A minibinder against a DNA-binding protein from Chloroflexota

How does a small protein hold on to a surface that is partly oily and partly polar? Our target, a DNA-binding protein from Chloroflexota, posed that problem with a mostly helical site where leucine, valine, proline and aromatic rings lay beside a glutamate, a histidine and a threonine. Covering hydrocarbon is generally favorable, but covering a polar group strips away its water, a cost that a new partner must repay.

The target had this sequence: MSVSGNRQMAMRWIETAEEDLHTARLLCSANVHAPACFYAQQAAEKAMKALWYALDQEPWGHSVVALVEDFVERDSLPDWRQWSDYAAQLDQFYIPTRYPDALPTSTPGRVYRASDSERALACAEPIVNGCREWLAAH

The starting binder, 94 residues long, had this one: SMEEYLEEEYEKALKKLSPEKREKAEEIQEKFEEALEKGEDLSKEEKIESVREIGEIAGKPEAAQEVIEPIEEGRLRLGQILLQIQILVMAANQ

In silico complex, binder last:
């Protein structure tokens, strides 16, 4: 196992996650709420994947809940129960199974509002920032 | 696709700008697109000034500052800055 190679991969993923989080913040402030929720979920997903790559493990799927809860079987993650709650809220913004290319706004009856994107950011920020801190300490 | 969604929202926002503001926003966009096509970069100062100008066009100087800070820290690639410029334009008249 190459610790330097695992760390380089992890850093690329956390940096991309932080970029997505920044994009989500800007979309939210622009009242473009469906894409803001999407980028918030993507940010948390990529941040968790950075932790998996730091352990030389292959992350799988798009569920932030699964990435968090399966991770704690491999290494410690303080506050993982709180992160799991945030992740569950974020996973609702992932595109439904029947239409993998569909945007979150294409879900029938779903209207995205400022409260949706504000909540999505509130869920994603602790996960992304916590993953950065985890990588710095490990 | 999310890209198509965002392109449509940006086009709508551009059409709502005054002609003078739209022309300036389009000039800034073209500058970034040309650099990306050529595989070239822009100076940090050019990136910051472009974002500041867009913030004035959109009436959102605080939101523009949120984009400038990571540029000063060297944390945004050229394509990401272009995306965030377009989002600032979407924020105009919000």
């Amino acid at each position: 196992m190459s610790v330097s190679g695992n760390r380089q991969m992890a850093m690329r993923w956390i940096e991309t996650a932080e970029e997505d989080l920044h994009t989500a913040r800007l979309l939210c402030s622009a009242n473009v709420h469906a894409p803001a929720c999407f980028y918030a979920q993507q940010a948390a997903e990529k941040a968790m994947k950075a932790l998996w790559y730091a352990l030389d493990q292959e992350p799988w799927g798009h569920s932030v809940v699964a990435l968090v809860e399966d991770f704690v079987e491999r290494d410690s993650l303080p506050d993982w129960r709180q992160w799991s709650d945030y992740a569950a809220q974020l996973d609702q913004f992932y595109i439904p199974t029947r239409y993998p290319d569909a945007l979150p706004t294409s879900t029938p009856g779903r209207v995205y509002r400022a409260s949706d994107s504000e909540r999505a950011l509130a869920c994603a920020e602790p996960i992304v920032n916590g993953c950065r801190e985890w990588l710095a300490a490990h | 696709s999310m890209e198509e969604y965002l392109e449509e929202e940006y086009e709508k926002a551009l059409k709502k700008l005054s002609p003078e503001k739209r022309e300036k926003a389009e000039e800034i966009q073209e500058k970034f697109e040309e650099a990306l096509e050529k595989g070239e970069d822009l100076s940090k100062e050019e990136k910051i000034e472009s974002v500041r100008e867009i913030g004035e066009i959109a009436g959102k100087p605080e939101a523009a500052q949120e984009v400038i800070e990571p540029i000063e820290e060297g944390r945004l690639r050229l394509g990401q800055i272009l995306l965030q410029i377009q989002i600032l334009v979407m924020a105009a008249n919000q």

All the structures and all the shifts in binding that follow were predicted by computation, and none was checked by experiment. Each mutant was made from, and compared with, the best design up to that point, which I will call the template.

We begin with M2->L, in the binder's first helix, where methionine lay against the target's P35 and F38. The predicted consequence was that binding worsened. The mutant could not be placed reliably on the target, so its contacts were unknown. Perhaps leucine, shorter and branched, could not reach across those rings as flexible methionine had.

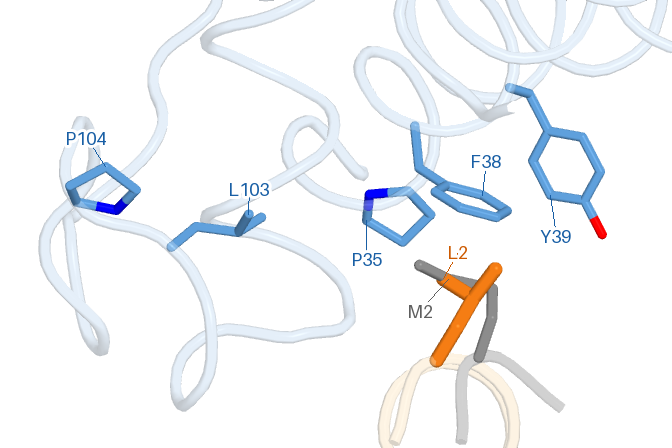
The binder's M2->L is shown near target P35, F38 and Y39, with the old side chain gray, the new one orange and the target's residues blue. Only one of the repeated predictions is pictured each time, with dashes for its possible hydrogen bonds; the text counts only contacts that most of the models share.

A91->P changed an alanine in the binder's fifth helix that rested on target A30. This variant was predicted to be a much weaker binder than the template, and no trustworthy complex emerged. Proline lacks the backbone hydrogen that a helix uses for bonding, so it may have distorted this turn or crowded the target.

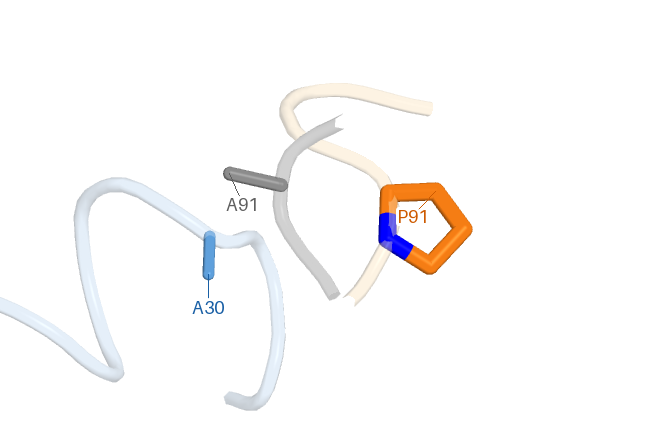
The binder's A91->P is shown beside target A30.

L6->E took us back to the first helix, where leucine touched target P35. With the template as the baseline, computed affinity fell sharply. The binding geometry was uncertain, but a likely reason was the cost of pressing a charged carboxylate against a nonpolar ring.

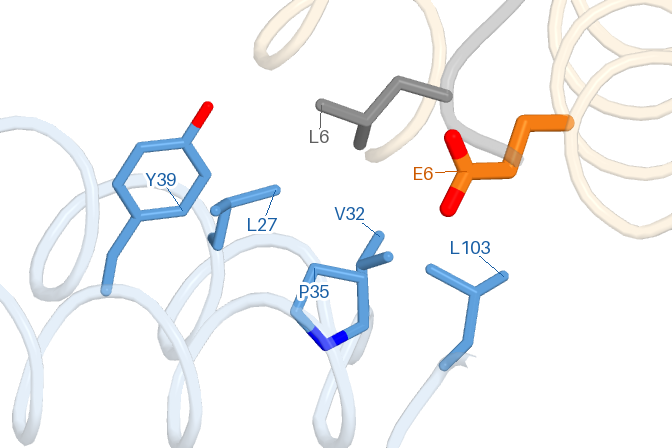
The L6->E mutant is laid onto the template's pose, near target L27, V32 and P35.

P70->S altered the fourth helix, at a proline that leaned on target H22. Here the modelled result was far poorer binding, with no dependable placement. Small, polar serine probably could not replace the surface that the proline ring had offered the histidine, and it may also have changed the shape of the helix.

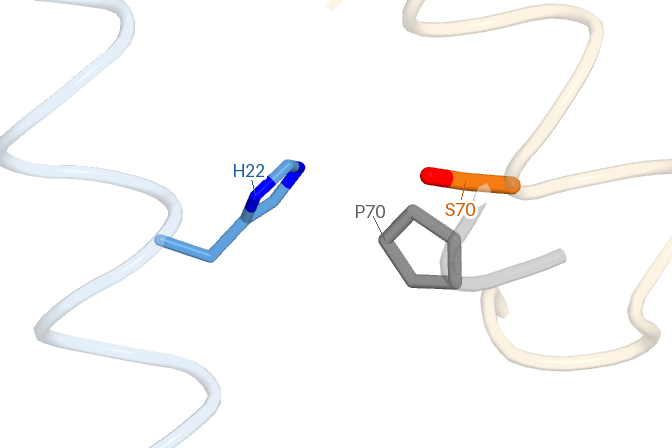
The binder's P70->S appears with target H22.

L88->A shortened a fifth-helix leucine that only grazed target L26. The alanine variant came out as a far weaker binder in the prediction, and its position was unresolved. So faint a contact did not explain so large a loss. The leucine may have been supporting the binder's own fold.

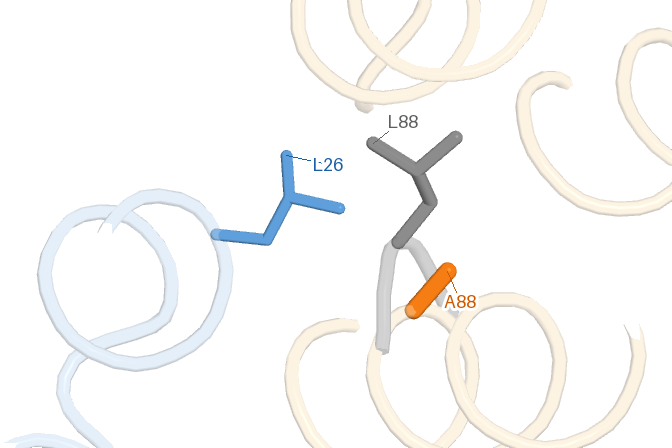
The binder's L88->A is drawn next to target L26.

Q84->V replaced a glutamine in the middle of the fifth helix that hydrogen-bonded to target H22 and lay against target L26. Relative to the template, it greatly lowered predicted affinity. No new contacts could be assigned, but valine is short and its side chain cannot hydrogen-bond, so both reach and polarity were plausibly missed.

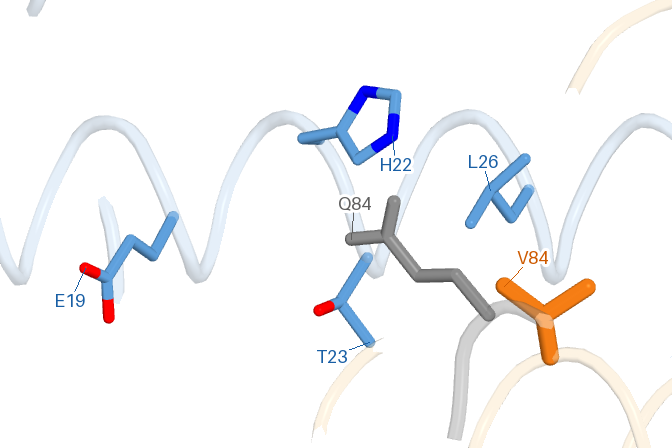
The binder's Q84->V is shown among target E19, H22, T23 and L26.

P70->E put a different side chain in place of the proline beside target H22. The computed effect was a steep decline in binding, without a credible bound arrangement. Glutamate can pair with histidine in principle, yet it fared poorly, as serine had, which suggested that the ring or backbone shape of proline mattered.

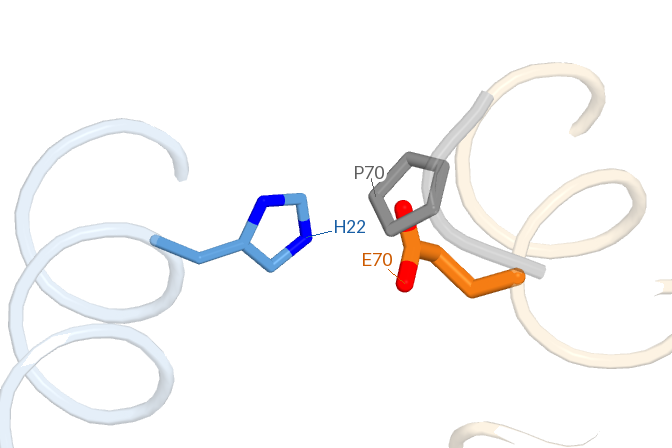
The binder's P70->E is shown facing target H22.

A91->I enlarged the alanine that met target A30. This variant was expected to bind more weakly than the template, though the loss was smaller than with proline. Its placement was also uncertain. Both results fitted the idea that the helix passed too close to the target here to accept extra bulk.

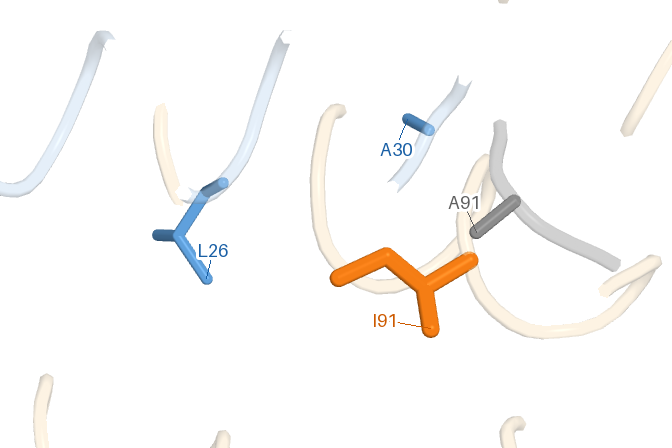
The binder's A91->I appears near target L26 and A30.

L78->Q + A91->G changed both ends of the fifth helix. The leucine had no lasting contact with the target, while the alanine sat against target A30. With the template as the baseline, the pair raised predicted affinity greatly, and this mutant became the new template.

The binder's Q78 likewise made no stable contact, G91 only brushed target A30, and binder Q80 lost its hydrogen bond to target E19. Those contacts hardly explained a gain. Glycine may have eased a tight approach, in keeping with the proline and isoleucine results, or glutamine may have suited the surroundings of position 78 better. Neither change was tried alone, so neither could take the credit.

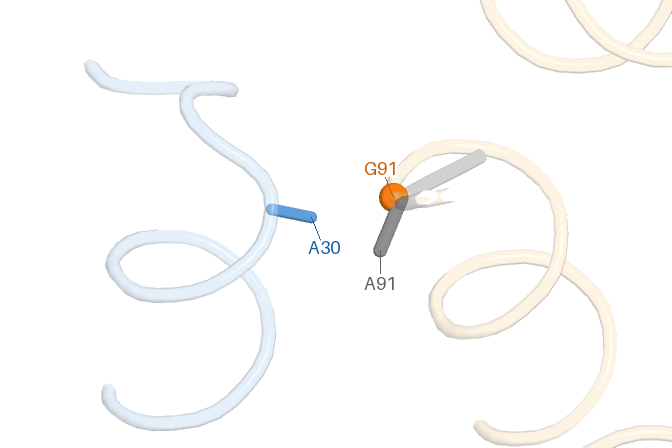
The A91->G change of this pair is shown with target A30.

Q80->M + L83->I altered two lightly engaged residues of the fifth helix. The glutamine now skimmed target E19 and T23, and the leucine skimmed target T23 and Y39. Their joint consequence was weaker predicted binding. Binder M80 and the loop residue L76 both settled against target E19, while I83 kept a faint touch on target T23 and none on Y39. Losing the tyrosine, or fitting a beta-branched residue into the helix, may have outweighed the added contact, though methionine could also have been responsible.

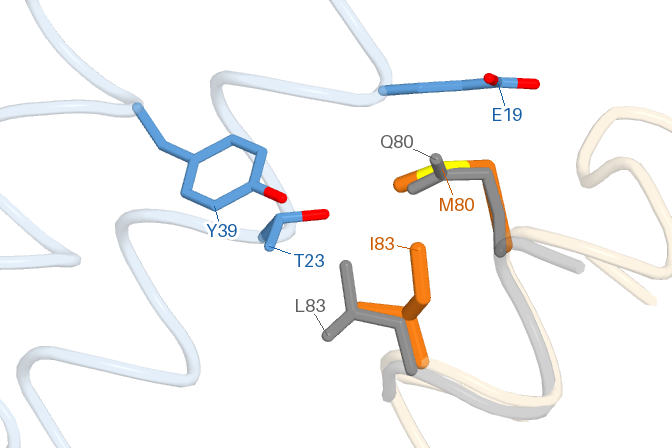
The binder's Q80->M + L83->I is drawn with target E19, T23 and Y39.

Q84->M revisited the glutamine that, in this template, hydrogen-bonded to target H22 and T23 and rested on target L26. The methionine variant was modelled as a weaker binder. It lay against target H22 and L26, but the hydrogen bonds were gone. Since methionine has roughly the reach of glutamine, the amide itself seemed to be valuable.

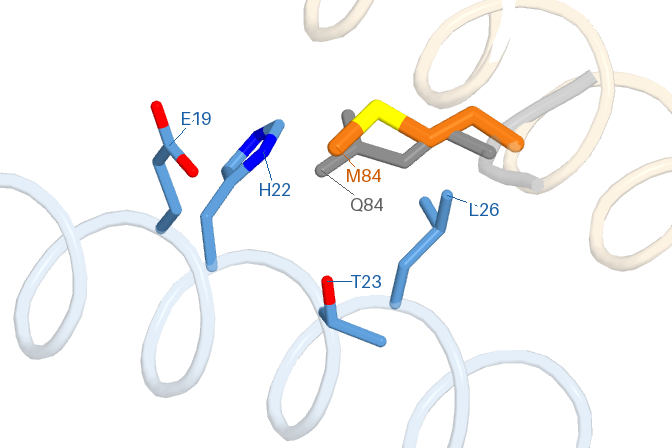
The binder's Q84->M is shown with target E19, H22, T23 and L26.

V67->I added a carbon to a fourth-helix valine in contact with target L26. Computed affinity stayed about at the template's baseline, and the valine was kept. Isoleucine met the same target leucine, so the extra carbon apparently found room but nothing useful to cover.

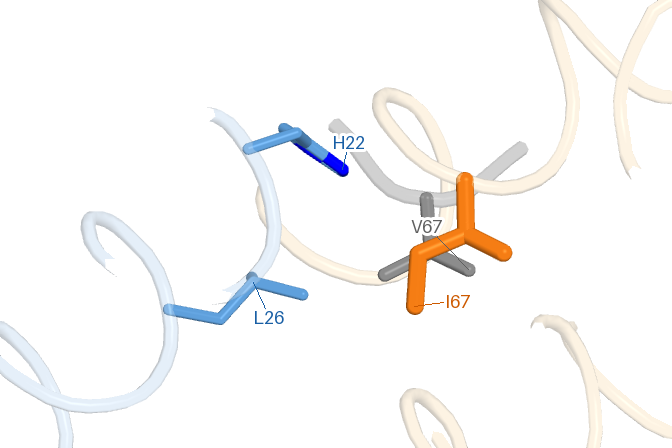
The binder's V67->I appears beside target H22 and L26.

L6->Y + P70->V changed the leucine on target P35 together with the proline, which in this template only just reached target H22. The predicted outcome was much worse binding, with no reliable structure for the complex. Tyrosine may have been too large for its place, and valine may have lacked the proline geometry, as serine and glutamate did. The two effects could not be separated.

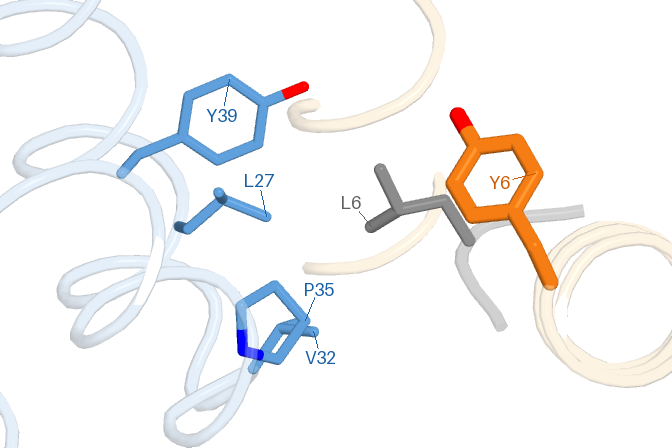
The L6->Y change is shown with the mutant laid onto the template's pose, near target L27, V32, P35 and Y39.

Q80->A trimmed the glutamine that lightly touched target E19 and T23. This variant was predicted to be a stronger binder than the template and took its place, carrying Q78 and G91 along. Binder A80 nestled against target E19. In the neighboring binder loop, R77 gained close contact with that glutamate and a backbone hydrogen bond to it, and binder P70 closed up on target H22 again. A small, helix-favoring side chain probably let its neighbors approach, which would also fit the lack of benefit when the longer methionine was tried in a pair.

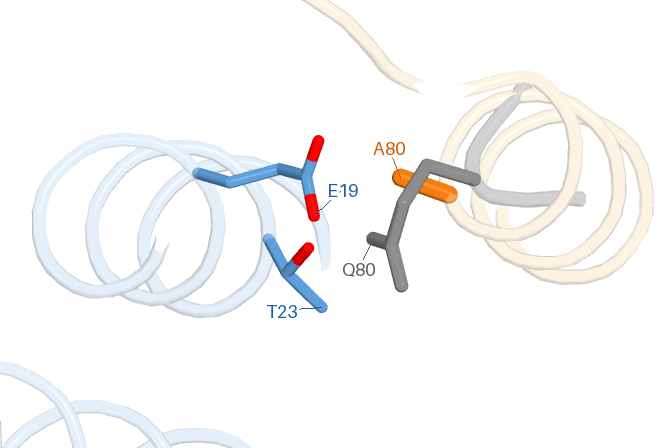
The binder's Q80->A is shown with target E19 and T23.

Q84->L replaced the glutamine that now both hydrogen-bonded to target H22 and T23 and pressed against target H22 and L26. Against the new template, it lowered predicted affinity severely. Leucine held no persistent contact with the target, and binder L83 came away from target Y39. As with valine and methionine, the amide was missing, and its loss may have unseated this stretch of helix.

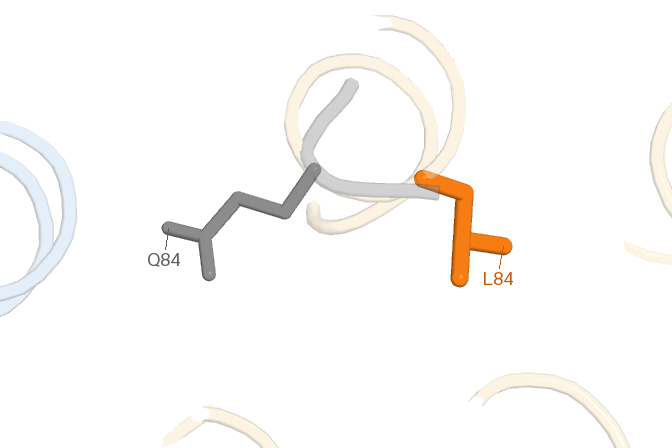
The Q84->L change is shown with the old binder laid onto the new pose, where no target residue is near enough to be drawn.

A63->L + Q84->M enlarged a fourth-helix alanine at the fringe of target L26 and exchanged the same glutamine, the partner of target H22 and T23. The consequence in the model was far worse binding, and the complex could not be placed with confidence. Methionine alone had been unfavorable in an earlier template. Leucine might have added crowding, but its share was unknown.

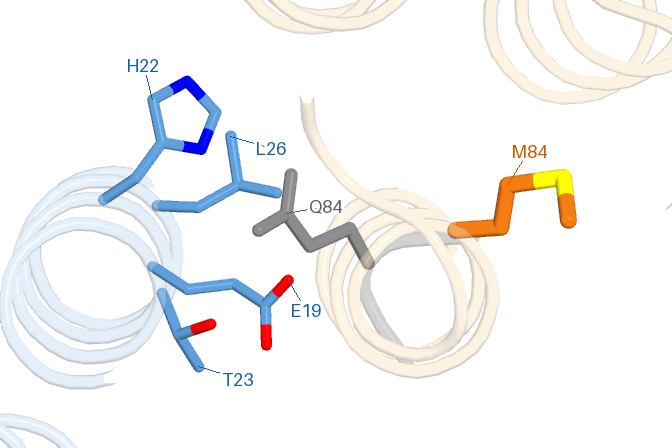
The Q84->M change is shown with the double mutant laid onto the template's pose, among target E19, H22, T23 and L26.

The best design overall therefore carried L78->Q + Q80->A + A91->G. It was predicted to bind far better than the starting design, and its interface was modelled with confidence.

Its sequence was: SMEEYLEEEYEKALKKLSPEKREKAEEIQEKFEEALEKGEDLSKEEKIESVREIGEIAGKPEAAQEVIEPIEEGRLRQGAILLQIQILVMGANQ

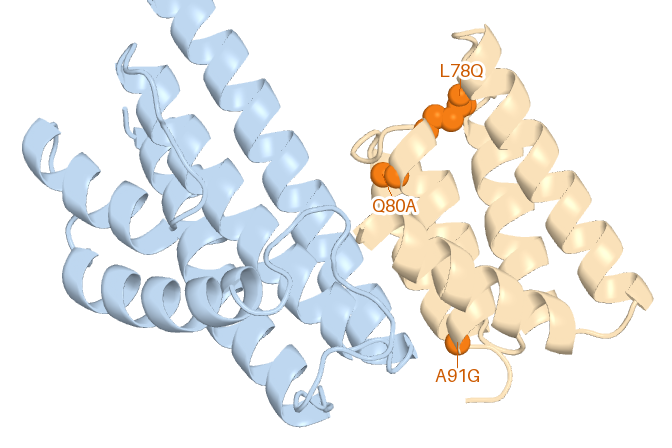
The whole final complex is shown with the target pale blue, the binder pale orange and the side chains that differ from the start as orange spheres.

So what did this target want from a binder? The predictions favored nonpolar side chains over its nonpolar surface. Binder M2, Y5 and L6 gathered around target P35, with M2 also reaching target F38. Valine or isoleucine at binder position 67 covered target L26, binder I87 covered target L26 and L27, and binder M90 met target V32. On the polar side, the predictions favored glutamine at binder position 84 to hydrogen-bond with target H22 and T23, and proline at 70 against the histidine. Binder L83 lay on target T23 and Y39, binder R77 formed a salt bridge with target E19, and binder Q94 hydrogen-bonded to target N31. The roles of binder Y5, R77, I87, M90 and Q94 rested on modelled contacts alone, since they were never changed.

The predictions also favored small residues where the fifth helix came close, with alanine at 80 and, in company with Q78, glycine at 91. They argued against a charge at binder position 6, leucine at 2, proline or bulk at 91, and cutting back L88 despite its faint contact. Most consistently, they argued against replacing the binder's P70 or trading its Q84 for a hydrophobic side chain.